# Designing a minibinder against a barstar domain protein

A tyrosine sits in a loop of this target, just ahead of a helical stretch that carries two more. These aromatic rings, a second loop and two acidic residues make up the site considered here. The target is a barstar (barnase inhibitor) domain-containing protein from Eubacteriales, and the sequence may represent just one of its domains.

Target sequence: MKKTKEMIIDVADERYLYGFYELLIKQLELPNTTGRNLDGIDDFLEEPWEEDRVVRFINVSKTNDDIRNEIKDVIRMFEHVKEFQNRCGNKFTWTVEQ

The starting design is an 81-residue minibinder: DIREQLEEAIEILKELLEEDPDDQDLQVIIIFAKQLLNELDNGADEEELEAVKKDVKNIEVLSDADKKMLIDFVEKVIAHQ

Predicted structure:
């Protein structure tokens, strides 16, 4: 039985897209060479994992609309990652917590 | 139209990035340009735009030349207001 890795994206103090992408790359445990855009992140996430993963976006009500809108775009990319990882036998899920 | 100029600049920067997708300066410049566009669409006032200039100065990955270019553009946006 695979263990599930929990990844927490706490956006309470994020106000700008640059800081948000730095946080995202760090908390998703991606290399420092990861492109600071959705395509760059997607490239690394669409590699077979050895585990299931859940991402929790927390304190979403405490940030601004720019960050909340960017989270929507990240989740749209996450849907593609979910389809890829499902074909590899891995579950990928997420929650958006106010 | 300053908003249209910014949108055009973003498209040009994305084309340049396609030639070298690993260029982290370009990646960050595009992120900042999108942030500035969002601030314009949200009706950011001069005080908010001045804060954006301060944030540009703190972006460690950007060269001094890139920081100056971004700051000069924000100043152009402020003058347009």
């Amino acid at each position: 039985m695979k263990k599930t890795k929990e990844m927490i994206i706490d956006v309470a103090d994020e106000r700008y897209l640059y800081g948000f992408y730095e946080l995202l790359i760090k908390q998703l445990e991606l290399p420092n060479t990861t492109g600071r855009n959705l395509d760059g992140i997607d490239d690394f996430l669409e590699e077979p994992w050895e585990e299931d993963r859940v991402v929790r976006f927390i304190n979403v009500s405490k940030t601004n609309d720019d960050i909340r809108n960017e989270i929507k775009d990240v989740i749209r990319m996450f849907e593609h990652v979910k389809e890829f990882q499902n074909r590899c036998g891995n579950k990928f899920t997420w929650t958006v917590e106010q | 139209d300053i908003r249209e100029q910014l949108e055009e600049a973003i498209e040009i920067l994305k084309e340049l990035l396609e030639e070298d997708p690993d260029d982290q300066d370009l990646q960050v410049i595009i992120i900042f340009a999108k942030q500035l566009l969002n601030e314009l669409d949200n009706g950011a006032d001069e005080e908010e735009l001045e804060a954006v200039k301060k944030d540009v100065k703190n972006i460690e990955v950007l060269s001094d030349a890139d920081k100056k270019m971004l700051i000069d553009f924000v100043e152009k946006v402020i003058a347009h207001q």

All structures and binding effects described here are computed, and none has been measured. Each variant is built from the working design, meaning the best one so far, and compared with it. Substitutions are always in the binder. The starting design has no reliably predicted position on the target.

## The middle of binder helix 2

The first variant combines I to V at position 31 with N to T at position 38, and it ranks lower than the start. Both substitutions put small, branched side chains into helix 2. The model cannot place the binder confidently either before or after, so there are no contacts to explain the drop.

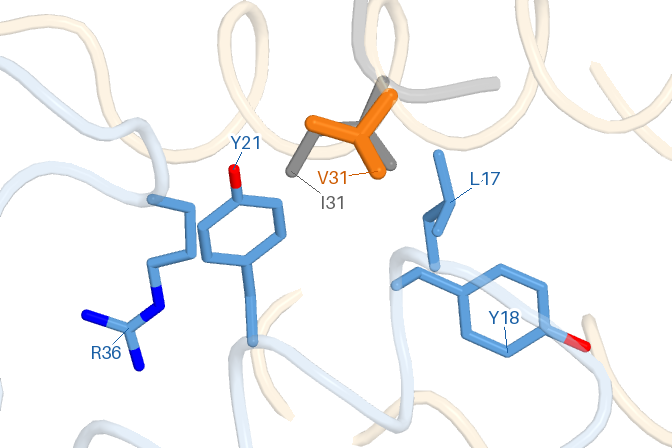
I to V at position 31 near target L17, Y18, Y21 and R36, with the old side chain in gray, the new one in orange and target residues in blue. In every panel, a dashed line is a polar contact in that particular model; some don't hold up in repeat predictions, and the text doesn't count them.

With I to Q at position 31 and I to R at position 59, the predicted effect is negative. Two hydrophobic side chains, one in helix 2 and one in a loop, become polar or charged. The binding mode is still unresolved, and the cost cannot be assigned to either substitution.

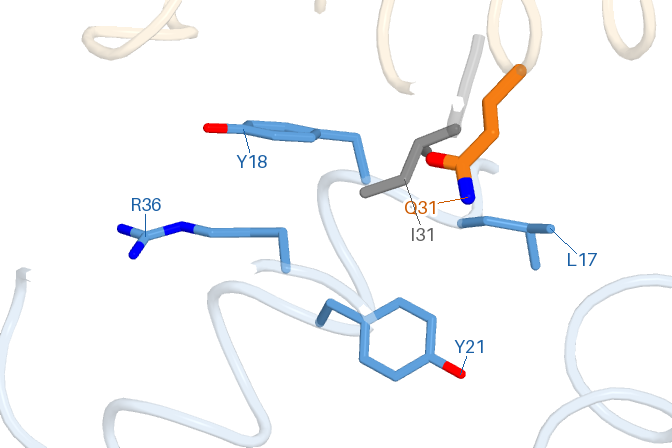
I to Q at position 31, with target L17, Y18, Y21 and R36.

K to R at position 34 makes predicted binding much stronger. The binder now takes up a defined pose, in which R34 lies against target L17 and forms a salt bridge with target E70. Lysine carries the same charge, so the gain probably comes from arginine's longer reach and flat guanidinium group, which can pair with a carboxylate while the rest of the side chain covers a leucine. This variant becomes the working design.

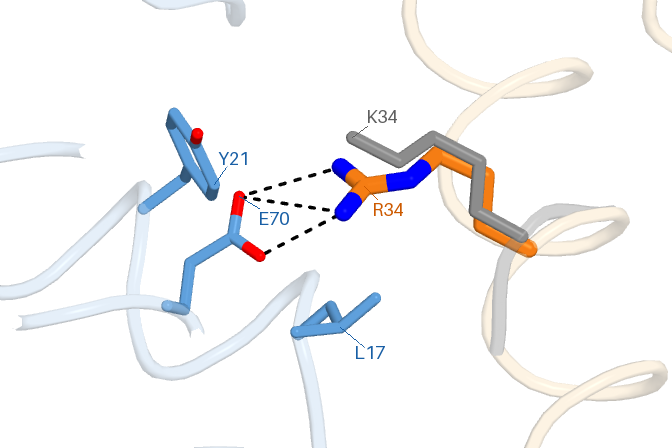
K to R at position 34, with target L17, Y21 and E70.

Next door, A to L at position 33 is predicted to be deleterious. Neither residue makes steady contact with the target. Elsewhere, binder Q35 gains contact with target L17 and a hydrogen bond to target D66, while binder E39 comes close to that same aspartate. Repulsion between the two acids may contribute, but these mixed changes do not clearly explain the result, and A33 stays.

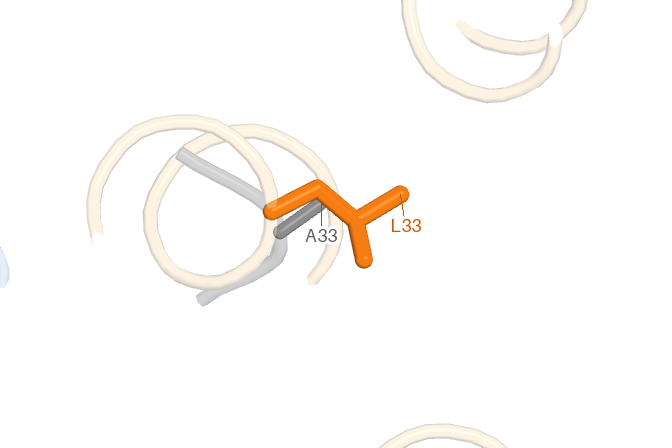
A to L at position 33, with no target residue close enough to be drawn.

## Binder position 35 and the target's tyrosine loop

Pairing L to R at position 17 with Q to E at position 35 greatly reduces predicted binding. In the working design, binder L17 in helix 1 only grazes target N37. Binder Q35 is more involved, resting on target Y16 and hydrogen bonding to the backbone of target L17. The variant has no dependable pose. Glutamate cannot donate a hydrogen bond as glutamine does, and it brings a negative charge near target D66, though the new arginine could also be responsible.

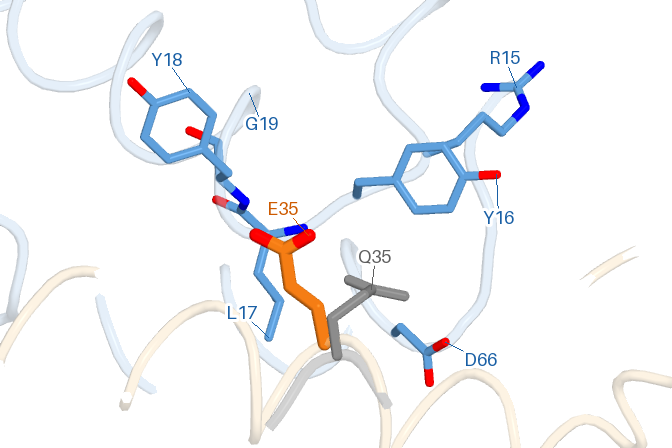
Q to E at position 35, laid onto the earlier design's pose, with target R15, Y16, L17, Y18 and D66.

A variant with Q to Y at position 35 and I to M at position 59 ranks far lower. Binder I59 normally sits against target Y18, so both substitutions disturb residues that touch a target tyrosine, and the model no longer settles on a pose. A bulky ring may be unable to reproduce the backbone hydrogen bond of Q35, but its effect is not separated from that of the methionine.

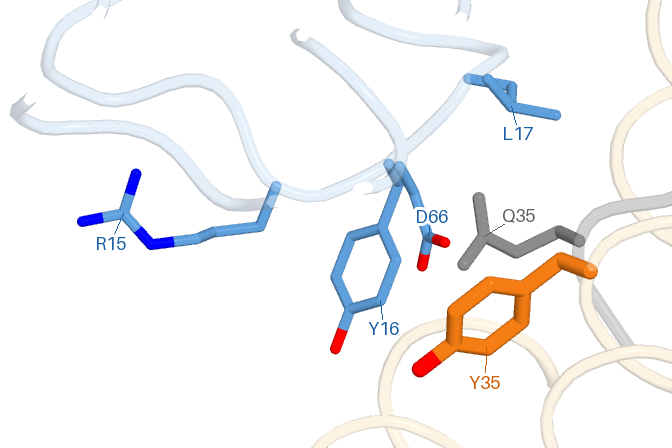
Q to Y at position 35, laid onto the earlier design's pose, with target R15, Y16, L17 and D66.

On its own, Q to L at position 35 has a strongly negative predicted effect. Leucine is close to glutamine in size and could in principle cover target Y16, but it has no polar group to offer the backbone of target L17. The pose is lost with this single substitution, which suggests that the amide itself is needed.

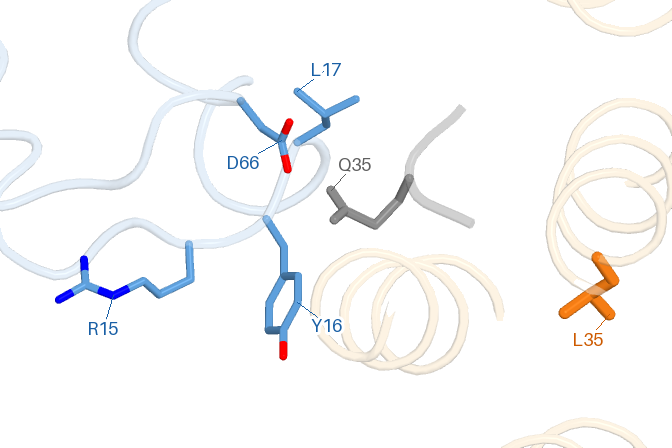
Q to L at position 35, laid onto the earlier design's pose, with target R15, Y16, L17 and D66.

Predicted binding is also much weaker with Q to M at position 24 and Q to A at position 35. Binder Q24, early in helix 2, hydrogen bonds to the backbone of target N32 in the second loop. Neither new side chain can stand in for an amide, and the binder's placement becomes uncertain. Since every variant lacking Q35 fares badly, this one says little about Q24 alone.

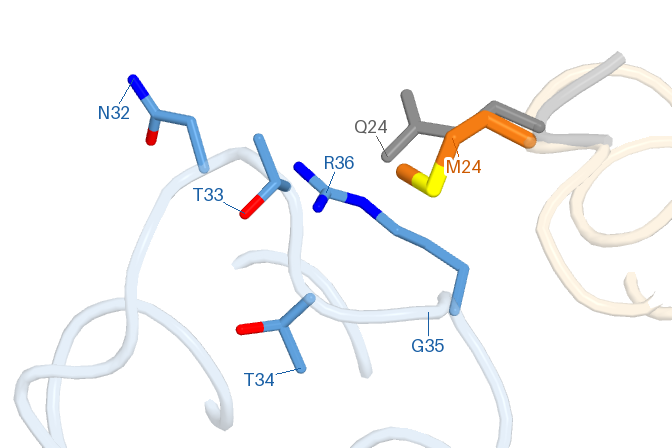
Q to M at position 24, laid onto the earlier design's pose, with target N32, T33, T34, G35 and R36.

## Helix 2 along the target's second loop and Y18

The substitution Q to N at position 27 is predicted to be strongly deleterious. Binder Q27 lies over target G35 and hydrogen bonds to the backbone of target R36. Asparagine keeps the amide but is one methylene shorter, and no reliable pose remains. Reach probably matters here, because a backbone partner has little freedom to move toward a shorter side chain. Asparagine is also less favorable in a helix.

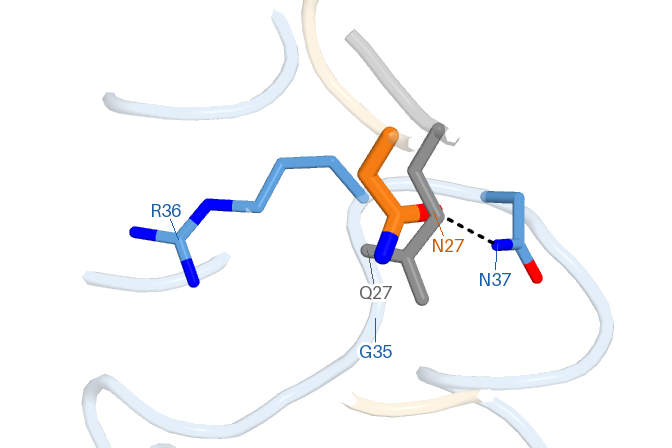
Q to N at position 27, with target G35, R36 and N37.

For F to K at position 32, predicted binding is sharply reduced. The binder's phenylalanine rests against target Y18, whereas the lysine variant cannot be docked with confidence. A flexible, charged side chain is likely a poor replacement for a flat hydrophobic surface against that ring.

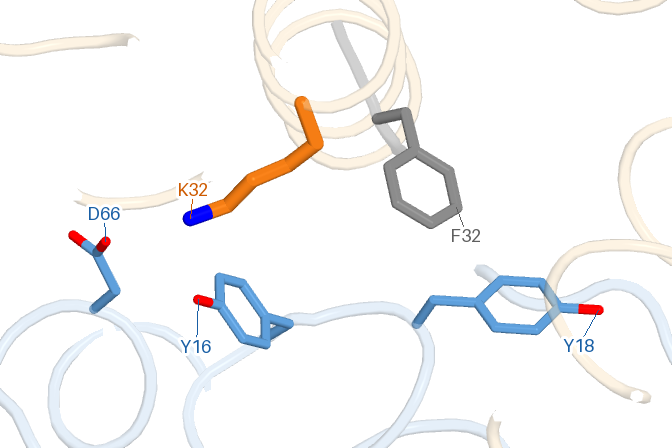
F to K at position 32, with target Y16, Y18 and D66.

Together, Q to R at position 27 and N to D at position 38 rank far below the working design. The pose dissolves, taking with it the contacts of binder Q27 with the second loop and of binder N38 with target D66. Each substitution introduces a charge near a like one, arginine by target R36 and aspartate by target D66, so either could account for the loss.

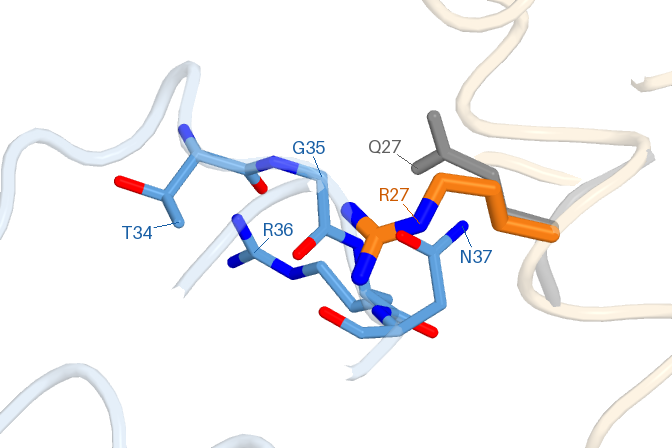
Q to R at position 27, laid onto the earlier design's pose, with target T34, G35, R36 and N37.

## Binder helix 3 and the neighboring contacts

In helix 3, E to D at position 48 with V to I at position 52 has a large positive predicted effect. Neither original residue touches the target steadily. Now D48 hydrogen bonds to target Y16 and lies against it, I52 meets the same tyrosine, and the unchanged binder A51 joins them. Recruiting helix 3 around this ring is the likely source of the gain, although the two substitutions are not tested apart. Binder E39 also comes near target D66, so that like-charge approach is evidently tolerable. Both substitutions enter the working design.

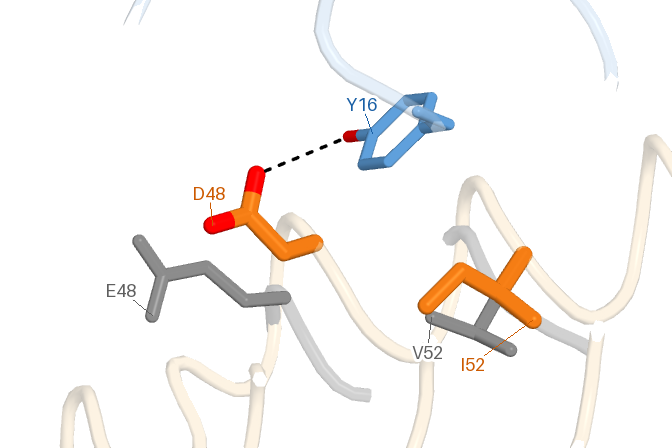
E to D at position 48 and V to I at position 52, with target Y16.

When Q to R at position 27 is combined with I to L at position 59, predicted binding is much weaker. The model loses track of the pose, including the backbone hydrogen bond from binder Q27 and the contact between binder I59 and target Y18. Both variants containing R27 behave this way, which casts suspicion on the arginine, but each carries a second substitution.

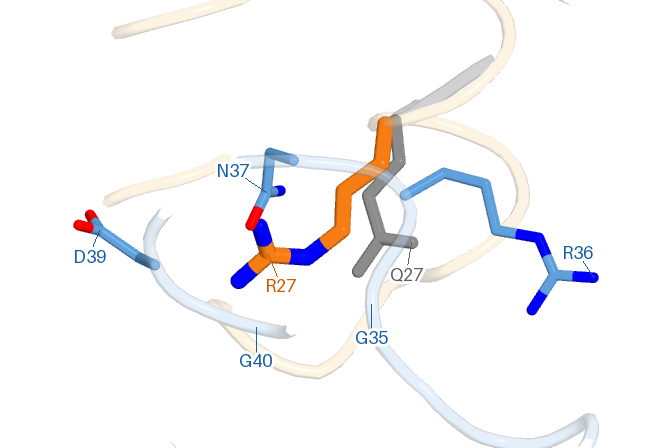
Q to R at position 27, laid onto the earlier design's pose, with target G35, R36, N37, D39 and G40.

D to N at position 48 plus A to V at position 51 is predicted to be about neutral. Binder N48 loses the hydrogen bond to target Y16 and only brushes the ring, while V51 touches it as alanine did. The hydrogen bond from position 48 therefore seems dispensable, unless the larger valine compensates. The working design is unchanged.

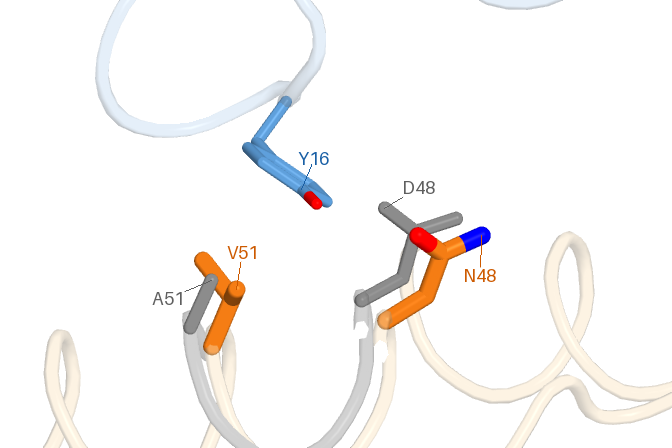
D to N at position 48 and A to V at position 51, with target Y16.

Predicted binding is improved by I to L at position 31 together with D to L at position 48. Binder I31 touches target L17, Y18, Y21 and R36, whereas L31 concentrates on Y18 and Y21. Binder L48 gives up the hydrogen bond to target Y16 and instead lies across both R15 and Y16, where a leucine can cover the arginine's aliphatic stem and the ring.

The surroundings shift too. Binder F32 reaches target Y16, and binder Q35 and N38 hydrogen bond to target D66, while binder N42 loses its bond to D66 and binder A51 leaves Y16. The gain may reflect a better overall seating and cannot be credited to one leucine. Both are carried forward.

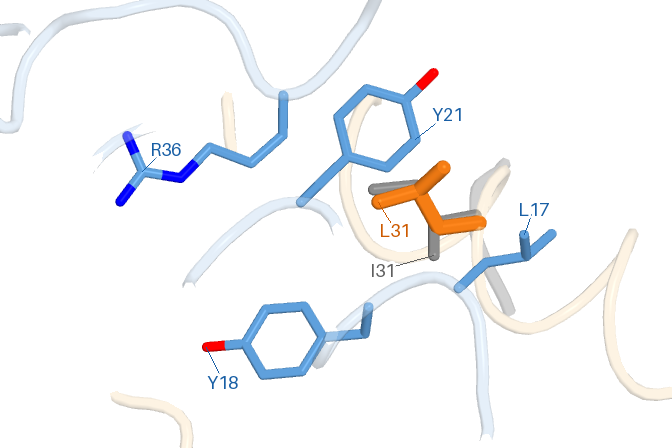
I to L at position 31, with target L17, Y18, Y21 and R36.

The variant with F to Y at position 32 and L to E at position 48 ranks lower. Binder E48 looks well matched, forming a salt bridge with target R15 and hydrogen bonding to Y16 while staying against its ring. Binder L31 also picks up target L17. However, binder Y32 keeps only target Y18, and hydrogen bonds disappear between binder Q24 and the target T34 backbone, binder N38 and target D66, and binder D55 and target Y16. An exposed salt bridge may be too little to repay these losses, and either substitution could cause them.

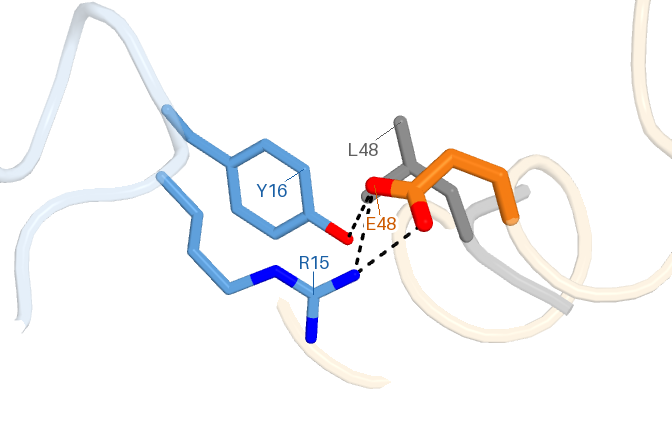
L to E at position 48, with the old binder laid onto the new pose and target R15 and Y16 shown.

## The two flanks of the interface

At the flank facing the second loop, Q to W at position 27 has a negative predicted effect. The tryptophan lies against target R36 and N37, and binder L31 also reaches R36. In exchange, position 27 gives up target G35 and its hydrogen bond to the R36 backbone, and binder Q24 loses its bond to the target T34 backbone. This loop appears to favor well-placed polar groups over added bulk.

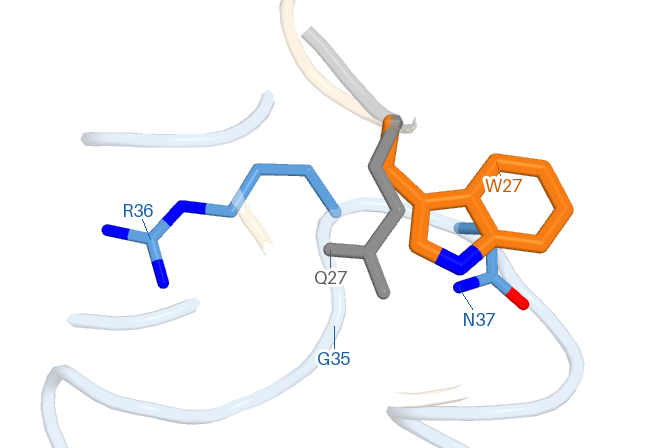
Q to W at position 27, with target G35, R36 and N37.

On the other flank, I to M at position 52 leaves predicted binding essentially unchanged. Methionine covers target Y16 as isoleucine does, and binder L31 gains contact with target R36. Either hydrophobic side chain seems to serve, and the working design keeps I52.

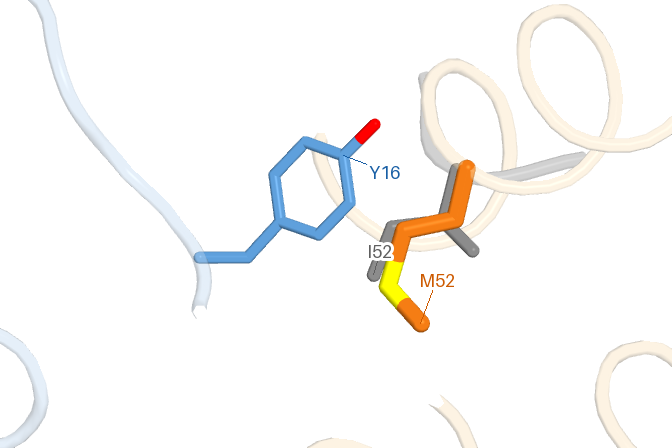
I to M at position 52, with target Y16.

Q to Y at position 27 with F to L at position 32 is predicted to be highly deleterious. Binder Y27 spreads over target G35, R36 and N37, and binder L31 touches R36, but the backbone hydrogen bond from position 27 is gone. Binder Q24 also loses its bonds to the backbone of target N32 and T34. Meanwhile, binder L32 holds target Y16 but no longer reaches Y18. The large drop plausibly comes from weakening the loop contacts and the tyrosine contacts at once.

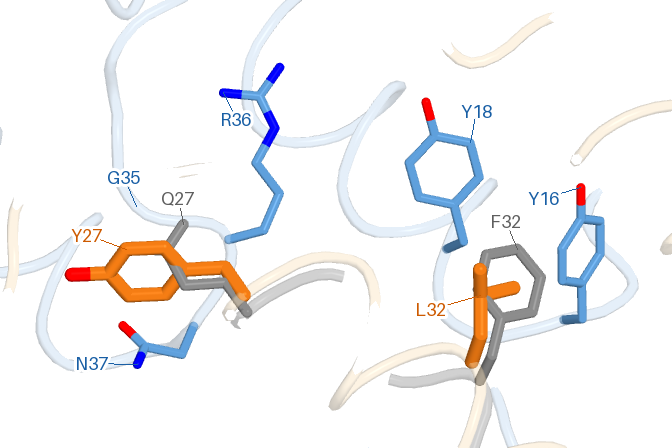
Q to Y at position 27 and F to L at position 32, with target Y16, Y18, G35, R36 and N37.

## The resulting design

The best design overall carries I to L at position 31, K to R at position 34, E to L at position 48 (by way of D) and V to I at position 52. It ranks far higher than the start, and its interface is predicted with confidence.

Final sequence: DIREQLEEAIEILKELLEEDPDDQDLQVIILFARQLLNELDNGADEELLEAIKKDVKNIEVLSDADKKMLIDFVEKVIAHQ

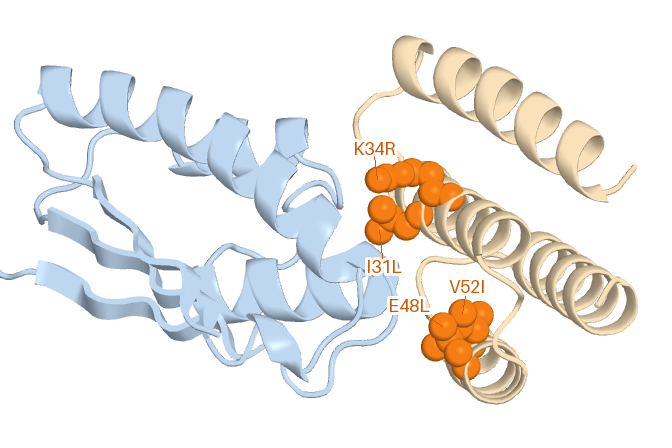
The whole final complex, with the target in pale blue, the binder in pale orange and side chains that differ from the start as orange spheres.

## What this target wants from a binder

The predictions favor hydrophobic cover for the target's tyrosines. Binder V28, L31, F32 and I59 gather around target Y18, with L31 extending to Y21. Binder F32, L48 and I52 surround target Y16, and binder D55 hydrogen bonds to it. Phenylalanine is the preferred residue at position 32, where it spans Y16 and Y18. Helix 3 is more forgiving, with isoleucine or methionine ranking alike at position 52.

The favored polar contacts are more exacting. Position 34 calls for arginine rather than lysine, to meet target L17 and E70. Position 35 calls for glutamine, which touches target Y16 and bonds to the L17 backbone and to D66, a residue that binder N38 also engages. Along the second loop, binder Q27 bonds to the backbone of target R36, and binder Q24 to that of N32, T33 and T34, although Q24 is never changed alone.

The predictions argue against replacing Q27 or Q35, whether with shorter, bulkier or charged side chains, and against lysine at position 32 or leucine at position 33. New acidic residues near target D66 are suspect, though binder E39 is tolerated there. An added salt bridge or aromatic contact is not expected to help if the surrounding hydrogen bonds are lost in making it.